Researcher: The surface this nanobody covers is mostly strands and loops, on a DUF402 domain-containing protein from Lapillicoccus sp. Numbering is sequential along each chain, not an antibody scheme.

Target: MATHAGAVVRVRYTKYGGSPHWEMDLRDLGEDDHGRWLGSPAGMPMRRPGMESWTEAESAFLVPWRGDFVASFNGPAAPVAIYVDVTDTPSWTTGRVGDEVGRVQGDTVRAVDLDLDVVQLADGTLFVDDEDEFEEHQVRYGYPADVISAAQASCDAVVAAIVAGEEPWASIGHRWSMVAADVGLAPLPDWANGGRS

Starting nanobody: EVQLVESGGGLVQTGGSLRLSCTASGSIFDLRQMGWYRQVPGTQYELVAGIDTNGRTLYEDSVKGRFTISRDNAKNTLYLQMNSLKPEDTGMYYCAGLIRYGRKFSWGQGTQVTVSS

Here is the predicted structure of the unmutated complex.
Amino acid sequence: MATHAGAVVRVRYTKYGGSPHWEMDLRDLGEDDHGRWLGSPAGMPMRRPGMESWTEAESAFLVPWRGDFVASFNGPAAPVAIYVDVTDTPSWTTGRVGDEVGRVQGDTVRAVDLDLDVVQLADGTLFVDDEDEFEEHQVRYGYPADVISAAQASCDAVVAAIVAGEEPWASIGHRWSMVAADVGLAPLPDWANGGRS
Amino acid sequence: EVQLVESGGGLVQTGGSLRLSCTASGSIFDLRQMGWYRQVPGTQYELVAGIDTNGRTLYEDSVKGRFTISRDNAKNTLYLQMNSLKPEDTGMYYCAGLIRYGRKFSWGQGTQVTVSS
Repeated sequence: MATHAGAVVRVRYTKYGGSPHWEMDLRDLGEDDHGRWLGSPAGMPMRRPGMESWTEAESAFLVPWRGDFVASFNGPAAPVAIYVDVTDTPSWTTGRVGDEVGRVQGDTVRAVDLDLDVVQLADGTLFVDDEDEFEEHQVRYGYPADVISAAQASCDAVVAAIVAGEEPWASIGHRWSMVAADVGLAPLPDWANGGRS
Repeated sequence: EVQLVESGGGLVQTGGSLRLSCTASGSIFDLRQMGWYRQVPGTQYELVAGIDTNGRTLYEDSVKGRFTISRDNAKNTLYLQMNSLKPEDTGMYYCAGLIRYGRKFSWGQGTQVTVSS
């Protein structure tokens, strides 16, 4: 595995049609044959309009070279070991993509969230989440047939790969979450002292 | 399915205190990350305070030191102790929790907090 010092990478999800969805700032960990790996400490905020969540453990996020998803591999303090957002093909914009004058930003990865999620719990239980939302959003947002087919195929492929014990699902993703823990990523806002800055 | 019911809102003078409660109809352990959100009409929802299953807490900067979030698992209840209240704390306060292992939230119906000058 190759690693990098934690340059900030922004991950930006949208809904189909472009409305804002989840957004987070992660630290670049490096790359391997599977993709680009981004890390978070525990407590890293993830935000969308009107809503905030946060990572419950040190985590590694995979933006794959091949595949229509973004996956997180979470440390043992989290009840979810692997969380996979099914998306369109993630797309990168290098450096200085800013929404405000004067903000300096590193690279940004963008992806359209297509509702389906593959979840593996810490105990190994594996399931697909939000299938009903996927069906509803096909009508509400007018998903083209090829988008629907691709999202379902990506979901099925991830499930099959996890069941088959293929990498990076079997061990490589976990090792990257340990890299995130070991490098001591700069903490996000002090949760006890002020939170949201 | 877990239902959340808030209580404890009301009218209070500047400098006063209120304690909001949020009781879950099912197991509160089916909700991972819980929090209190507020909305002034015509504005976006704002996370005021959050707590996760590991006990980590988060506070909005404007309430830090004045508000305390806590949960009582035996009573299936989330609390928000609000001290030194200011008129800008006025709004509808909602309890919300992250359902199980996904990124979907369950929301309560809200309780009004009004802080008079």

What holds them together?

Modeller: The structures and outcomes are all computed, with no binding measured. The binder's CDR1, CDR2 and framework meet the target from Met51 to Glu56, while CDR3 reaches the target's Trp22, Pro79, Asp85 and Asp130. Each round is compared with the template, the best design so far.

Researcher: What do T57A and Y59L do in CDR2?

Modeller: Together they are predicted to impair binding. Neither original residue steadily touches the target, so the contacts offer no explanation, and the variant's placement is uncertain.

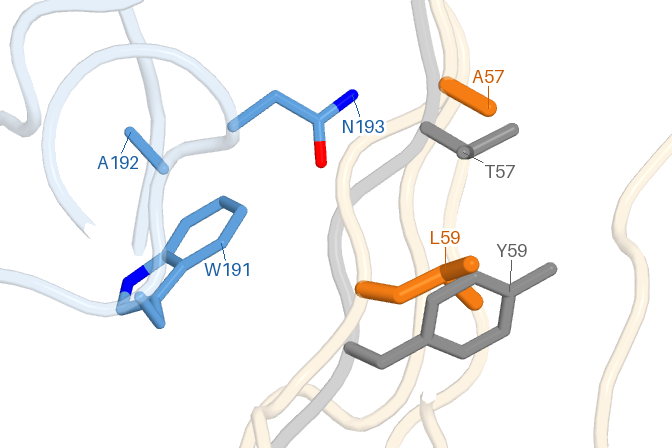
T57A and Y59L near target Trp191 and Asn193, with old side chains gray, new ones orange and target residues blue. These views use one predicted model apiece and draw its polar contacts as dashes; the description keeps to bonds found in a majority of the models.

Researcher: And N54F in CDR2 with R103K in CDR3?

Modeller: Predicted affinity falls sharply, with no reliable pose. The binder's Asn54 hydrogen-bonds to the backbone of target Glu56, and its Arg103 forms a salt bridge with target Asp85. Phenylalanine's side chain cannot hydrogen-bond, but either edit could be responsible.

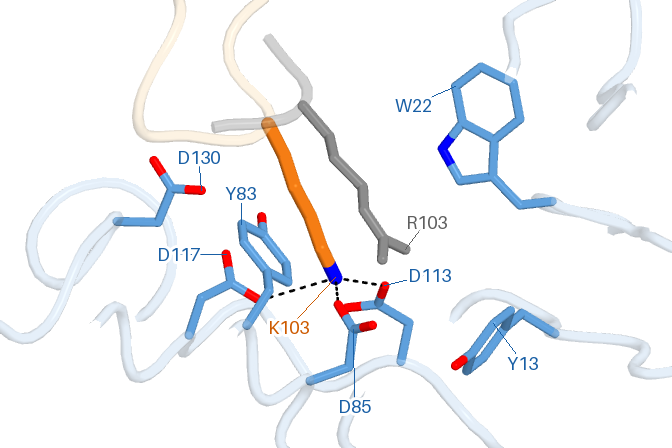
R103K beside target Trp22, Tyr83 and Asp85.

Researcher: What about Y101G in CDR3?

Modeller: It is expected to reduce affinity greatly. The tyrosine lies against the target's hydrophobic Pro79, Val80, Leu121 and Phe127. Glycine has no side chain to cover them, which may be why no convincing pose emerges.

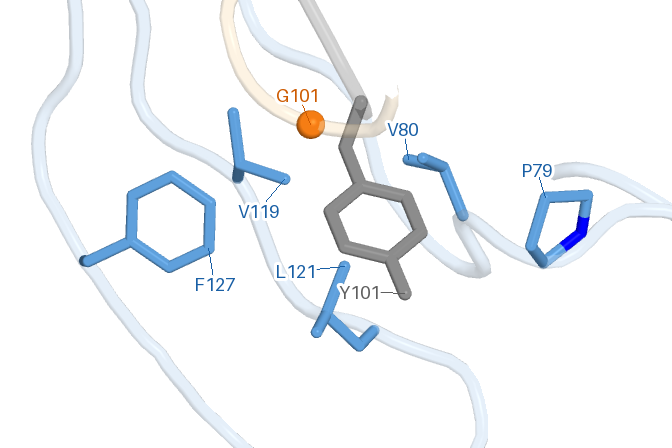
Y101G laid onto the earlier pose, by target Pro79, Val80, Leu121 and Phe127.

Researcher: How does L58W fare in CDR2?

Modeller: Predicted affinity is far lower. The leucine has no steady target contact and the variant has no dependable pose, so crowding by tryptophan is only a guess.

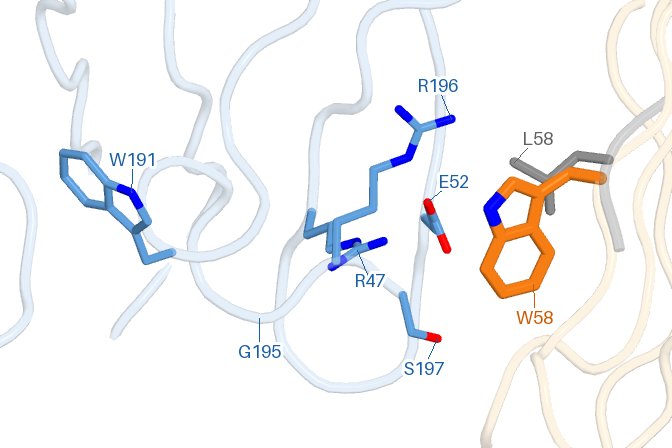
L58W near target Arg47, Glu52 and Trp191.

Researcher: And Q33V in CDR1?

Modeller: That is predicted to impair binding severely, leaving the pose unresolved. The glutamine hydrogen-bonds to target Ser53 and the backbone of target Trp54, which valine's short, nonpolar side chain cannot do.

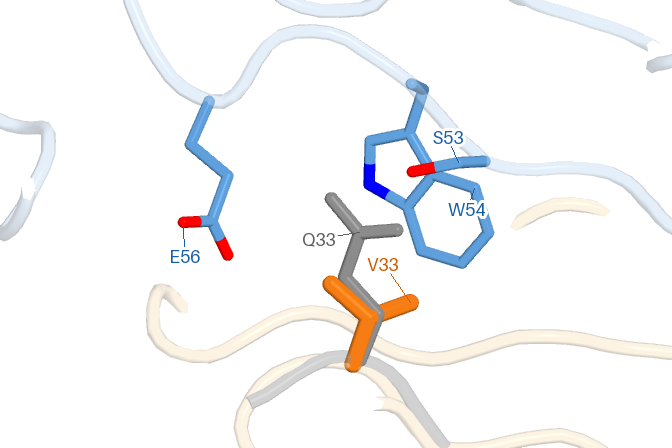
Q33V laid onto the earlier pose, by target Ser53, Trp54 and Glu56.

Researcher: What if Y101G comes with F105E, also in CDR3?

Modeller: Predicted affinity rises, and this becomes the template. Where phenylalanine rested on target Trp22 and Met51, glutamate keeps the Met51 contact and forms a salt bridge with target Arg48. The glycine only grazes the target, while the binder's Gln33 and Thr53 gain hydrogen bonds to target Glu56. Since Y101G alone fared badly, the glutamate probably makes the difference, though it never appears without the glycine.

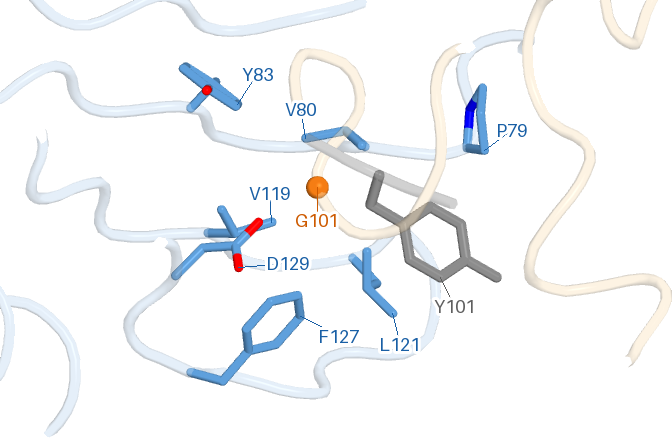
Y101G beside target Val80, Tyr83 and Phe127.

Researcher: What does D52S do in CDR2?

Modeller: Predicted affinity falls steeply, and the placement becomes uncertain. The aspartate hydrogen-bonds to target Trp54 and packs against it. That seems to outweigh its like charge near target Glu56, and serine may be too short to substitute.

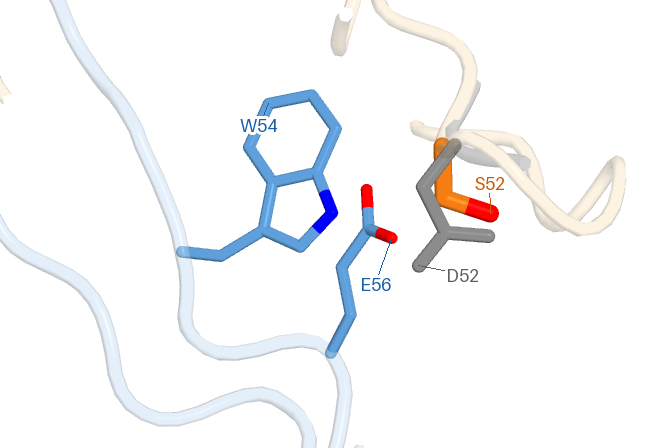
D52S beside target Trp54 and Glu56.

Researcher: And I51Y in CDR2 with G101R in CDR3?

Modeller: The pair is expected to reduce affinity greatly. Both original residues only brush the target, the isoleucine at Trp54 and the glycine around Val80 and Phe127. Either larger replacement might crowd its surroundings, but there is no trustworthy pose to judge from.

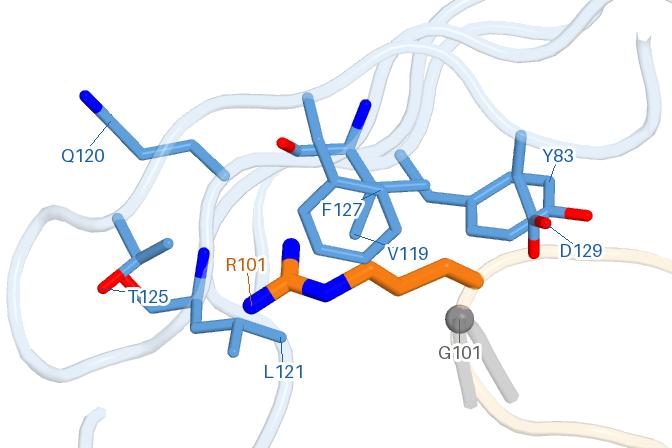
G101R laid onto the earlier pose, by target Tyr83, Phe127 and Asp129.

Researcher: What about L58V in CDR2?

Modeller: It is predicted to improve binding and is carried forward. In this template the leucine leans on target Trp54, and so does valine. The contacts don't explain the gain, though a preference for compactness would also fit the tryptophan result.

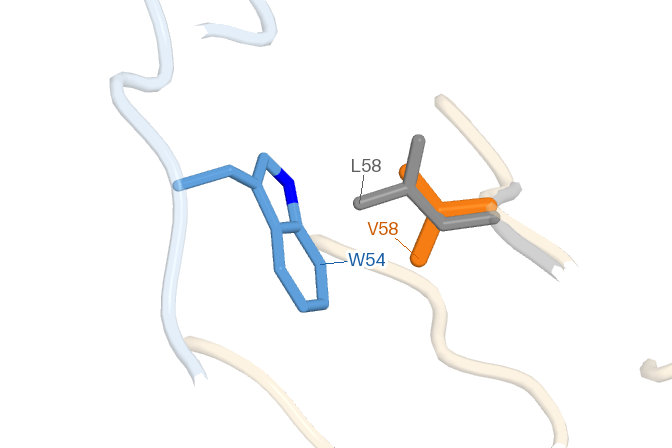
L58V beside target Trp54.

Researcher: How do R32H in CDR1 and R100Y in CDR3 fare?

Modeller: Predicted affinity is higher, and both join the template. Histidine gives up a salt bridge to target Glu56, and the binder's Arg103 leaves target Tyr83. However, where the binder's Arg100 merely skimmed target Phe127, tyrosine packs against target Thr55, Glu56, Asn74, Ala78 and Pro79. That broad ring contact plausibly drives the gain, but neither edit is isolated.

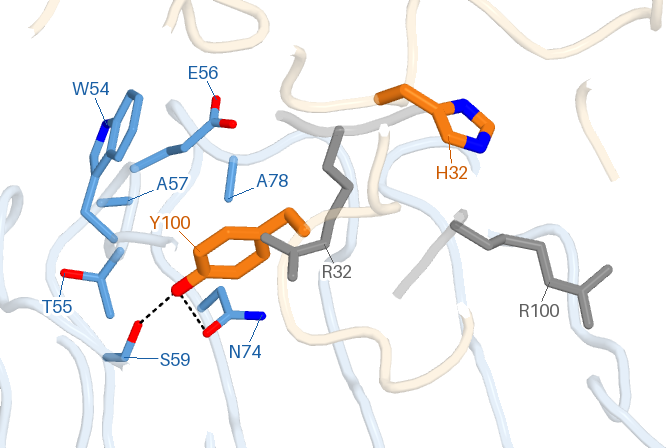
R100Y and R32H near target Thr55, Glu56 and Asn74, with the old binder laid onto the new pose.

Researcher: And Q33L in CDR1?

Modeller: Predicted affinity is much lower. Leucine still touches target Trp54 but loses glutamine's hydrogen bonds to target Ser53, Glu56 and the Trp54 backbone. The binder's Asp52 also loses its bond to that tryptophan. As with valine, a hydrophobic side chain seems insufficient.

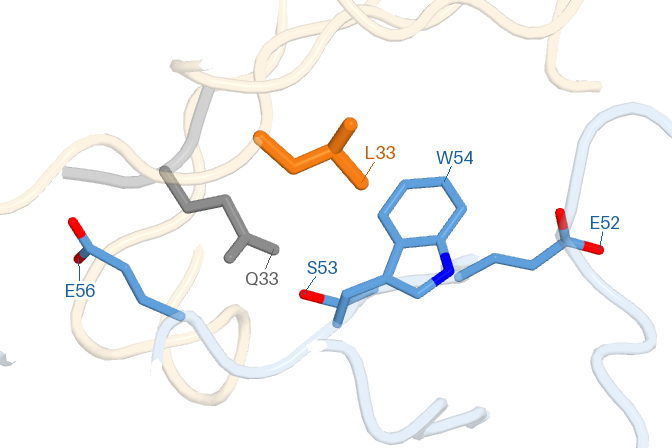
Q33L beside target Ser53, Trp54 and Glu56.

Researcher: What does R56S do in CDR2?

Modeller: Predicted affinity is about the same, so the template stays. Both arginine and serine barely reach target Trp54, suggesting a peripheral position. The binder's Lys104 gains a salt bridge to target Asp130, without evident benefit.

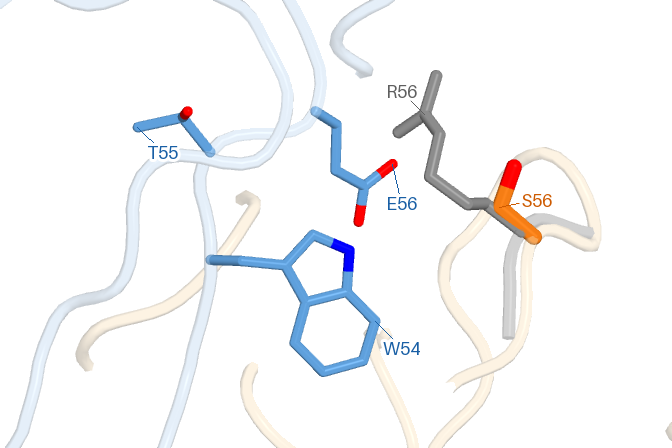
R56S near target Trp54, Thr55 and Glu56.

Researcher: And R56F there, with R103K in CDR3?

Modeller: Expected affinity hardly changes, and neither is kept. Phenylalanine makes no steady contact. Lysine preserves the salt bridge to target Asp85 and the packing on target Trp22, adding a backbone hydrogen bond to the latter. This points to N54F as the earlier problem, although the template has since changed.

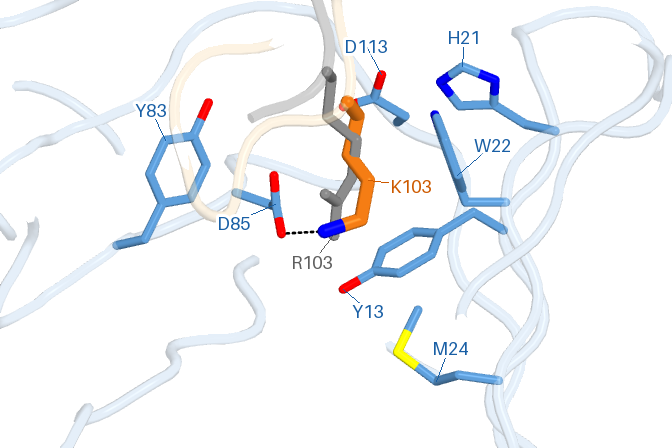
R103K among target Tyr13, His21, Trp22 and Asp85.

Researcher: What about D52N with T53Y in CDR2?

Modeller: They are predicted to impair binding badly. Asparagine removes the like charge near target Glu56 but loses aspartate's hold on target Trp54. Tyrosine keeps threonine's contact with target Pro79 but loses its hydrogen bonds to Glu56. Either loss could matter.

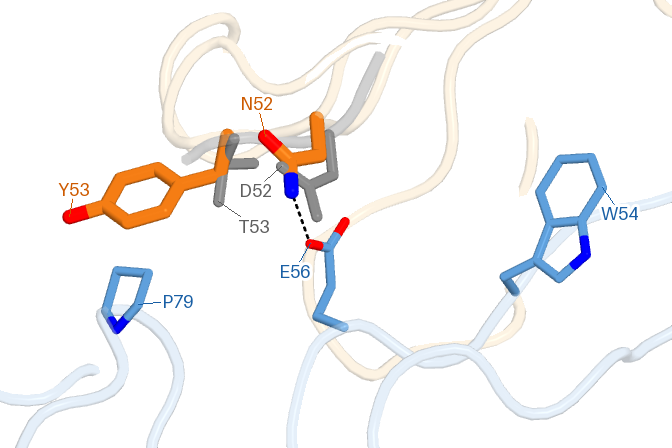
D52N and T53Y beside target Trp54, Glu56 and Pro79.

Researcher: And Q33D in CDR1 with K104N in CDR3?

Modeller: Predicted affinity falls. Aspartate loses glutamine's hydrogen bonds and puts a negative charge beside target Glu56. Asparagine trades lysine's packing on target Asp130 for hydrogen bonds to target Asp129 and Tyr83, the latter through backbone. Q33D is the likelier cause, though it isn't isolated.

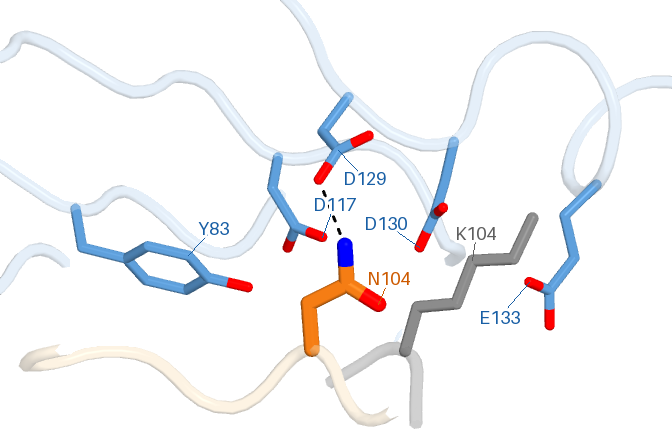
K104N near target Tyr83, Asp129 and Asp130.

Researcher: How does Q33K fare in CDR1?

Modeller: It is expected to reduce affinity sharply. Lysine keeps the hydrogen bonds to target Ser53 and the Trp54 backbone, but loses the one to target Glu56 despite its opposite charge, and the pose shifts. Glutamine's particular length and amide geometry appear to matter more than polarity alone.

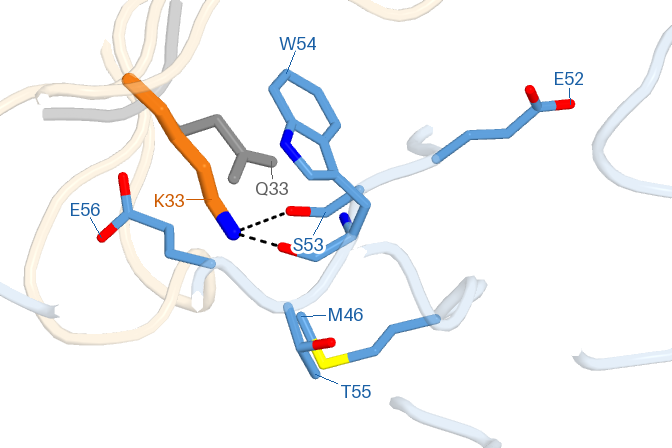
Q33K beside target Ser53, Trp54 and Glu56.

Researcher: And D52P with N54I in CDR2?

Modeller: Predicted affinity is lower. Proline still packs on target Trp54 and Glu56 but cannot supply aspartate's hydrogen bond to the tryptophan. Isoleucine has a backbone bond to Glu56 but loses asparagine's bond to the backbone of target Ala77. Losing polar side chains probably costs something, though their shares are unknown.

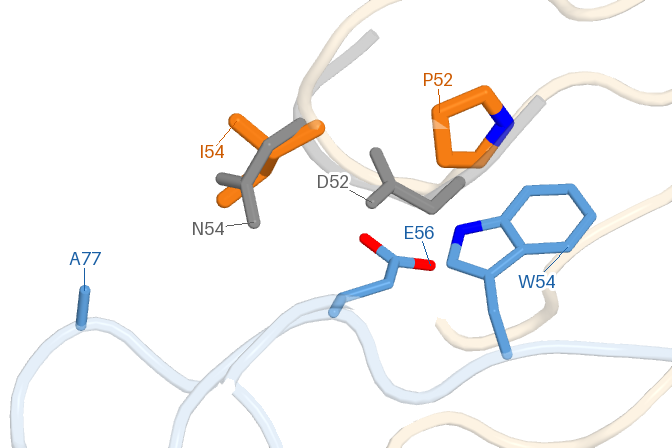
D52P and N54I beside target Trp54, Glu56 and Ala77.

Researcher: What does G102N do in CDR3?

Modeller: Predicted affinity holds roughly level, and the template stands. Like glycine, asparagine touches the target only lightly. The pose shifts, moving the binder's Tyr100 from target Thr55, Glu56 and Asn74 to Leu121 and Phe127, apparently an even trade.

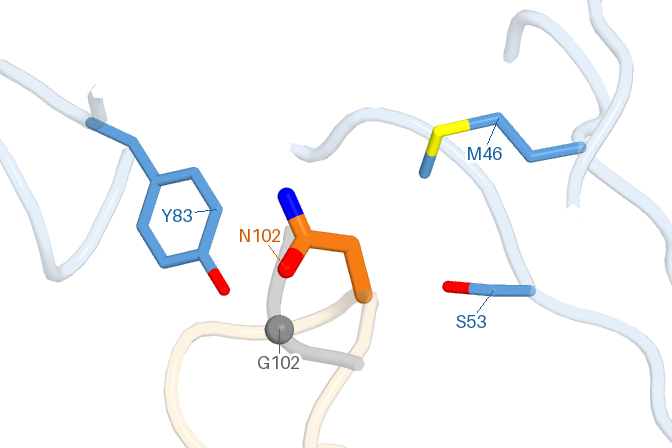
G102N near target Met46, Ser53 and Tyr83, with the old binder laid onto the new pose.

Researcher: Which design comes out best overall?

Modeller: The one carrying R32H, L58V, R100Y, Y101G and F105E. Its predicted affinity is far higher than the starting nanobody's, and its interface is modelled with confidence.

Final nanobody: EVQLVESGGGLVQTGGSLRLSCTASGSIFDLHQMGWYRQVPGTQYELVAGIDTNGRTVYEDSVKGRFTISRDNAKNTLYLQMNSLKPEDTGMYYCAGLIYGGRKESWGQGTQVTVSS

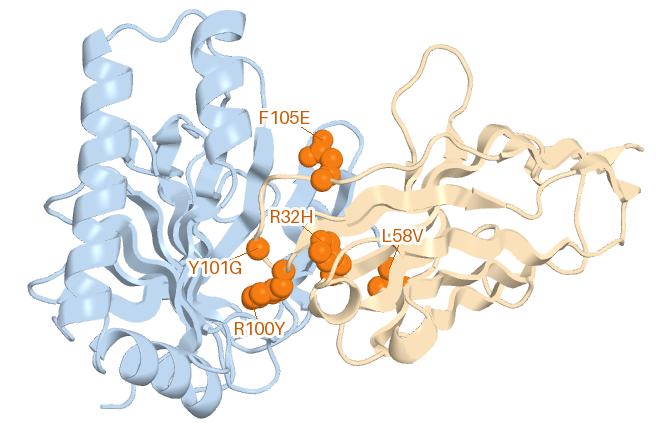
The final complex, with the target pale blue, the binder pale orange and side chains that differ from the start as orange spheres.

Researcher: So what does this target want from a binder?

Modeller: The predictions favor precise hydrogen bonding along the target's Ser53 to Glu56, from the binder's Gln33, Asp52, Thr53 and Asn54, with a compact Val58 against target Trp54. The binder's Tyr37 and Trp107 cover target Met51. In CDR3 they favor a tyrosine at 100, seen only alongside His32, a positive side chain at 103 for target Asp85, and a glutamate at 105 for target Arg48. Binder positions 56 and 102 look tolerant. The predictions argue against replacing the binder's Gln33 or Asp52, putting tryptophan at 58, or cutting Tyr101 to glycine without the accompanying Glu105.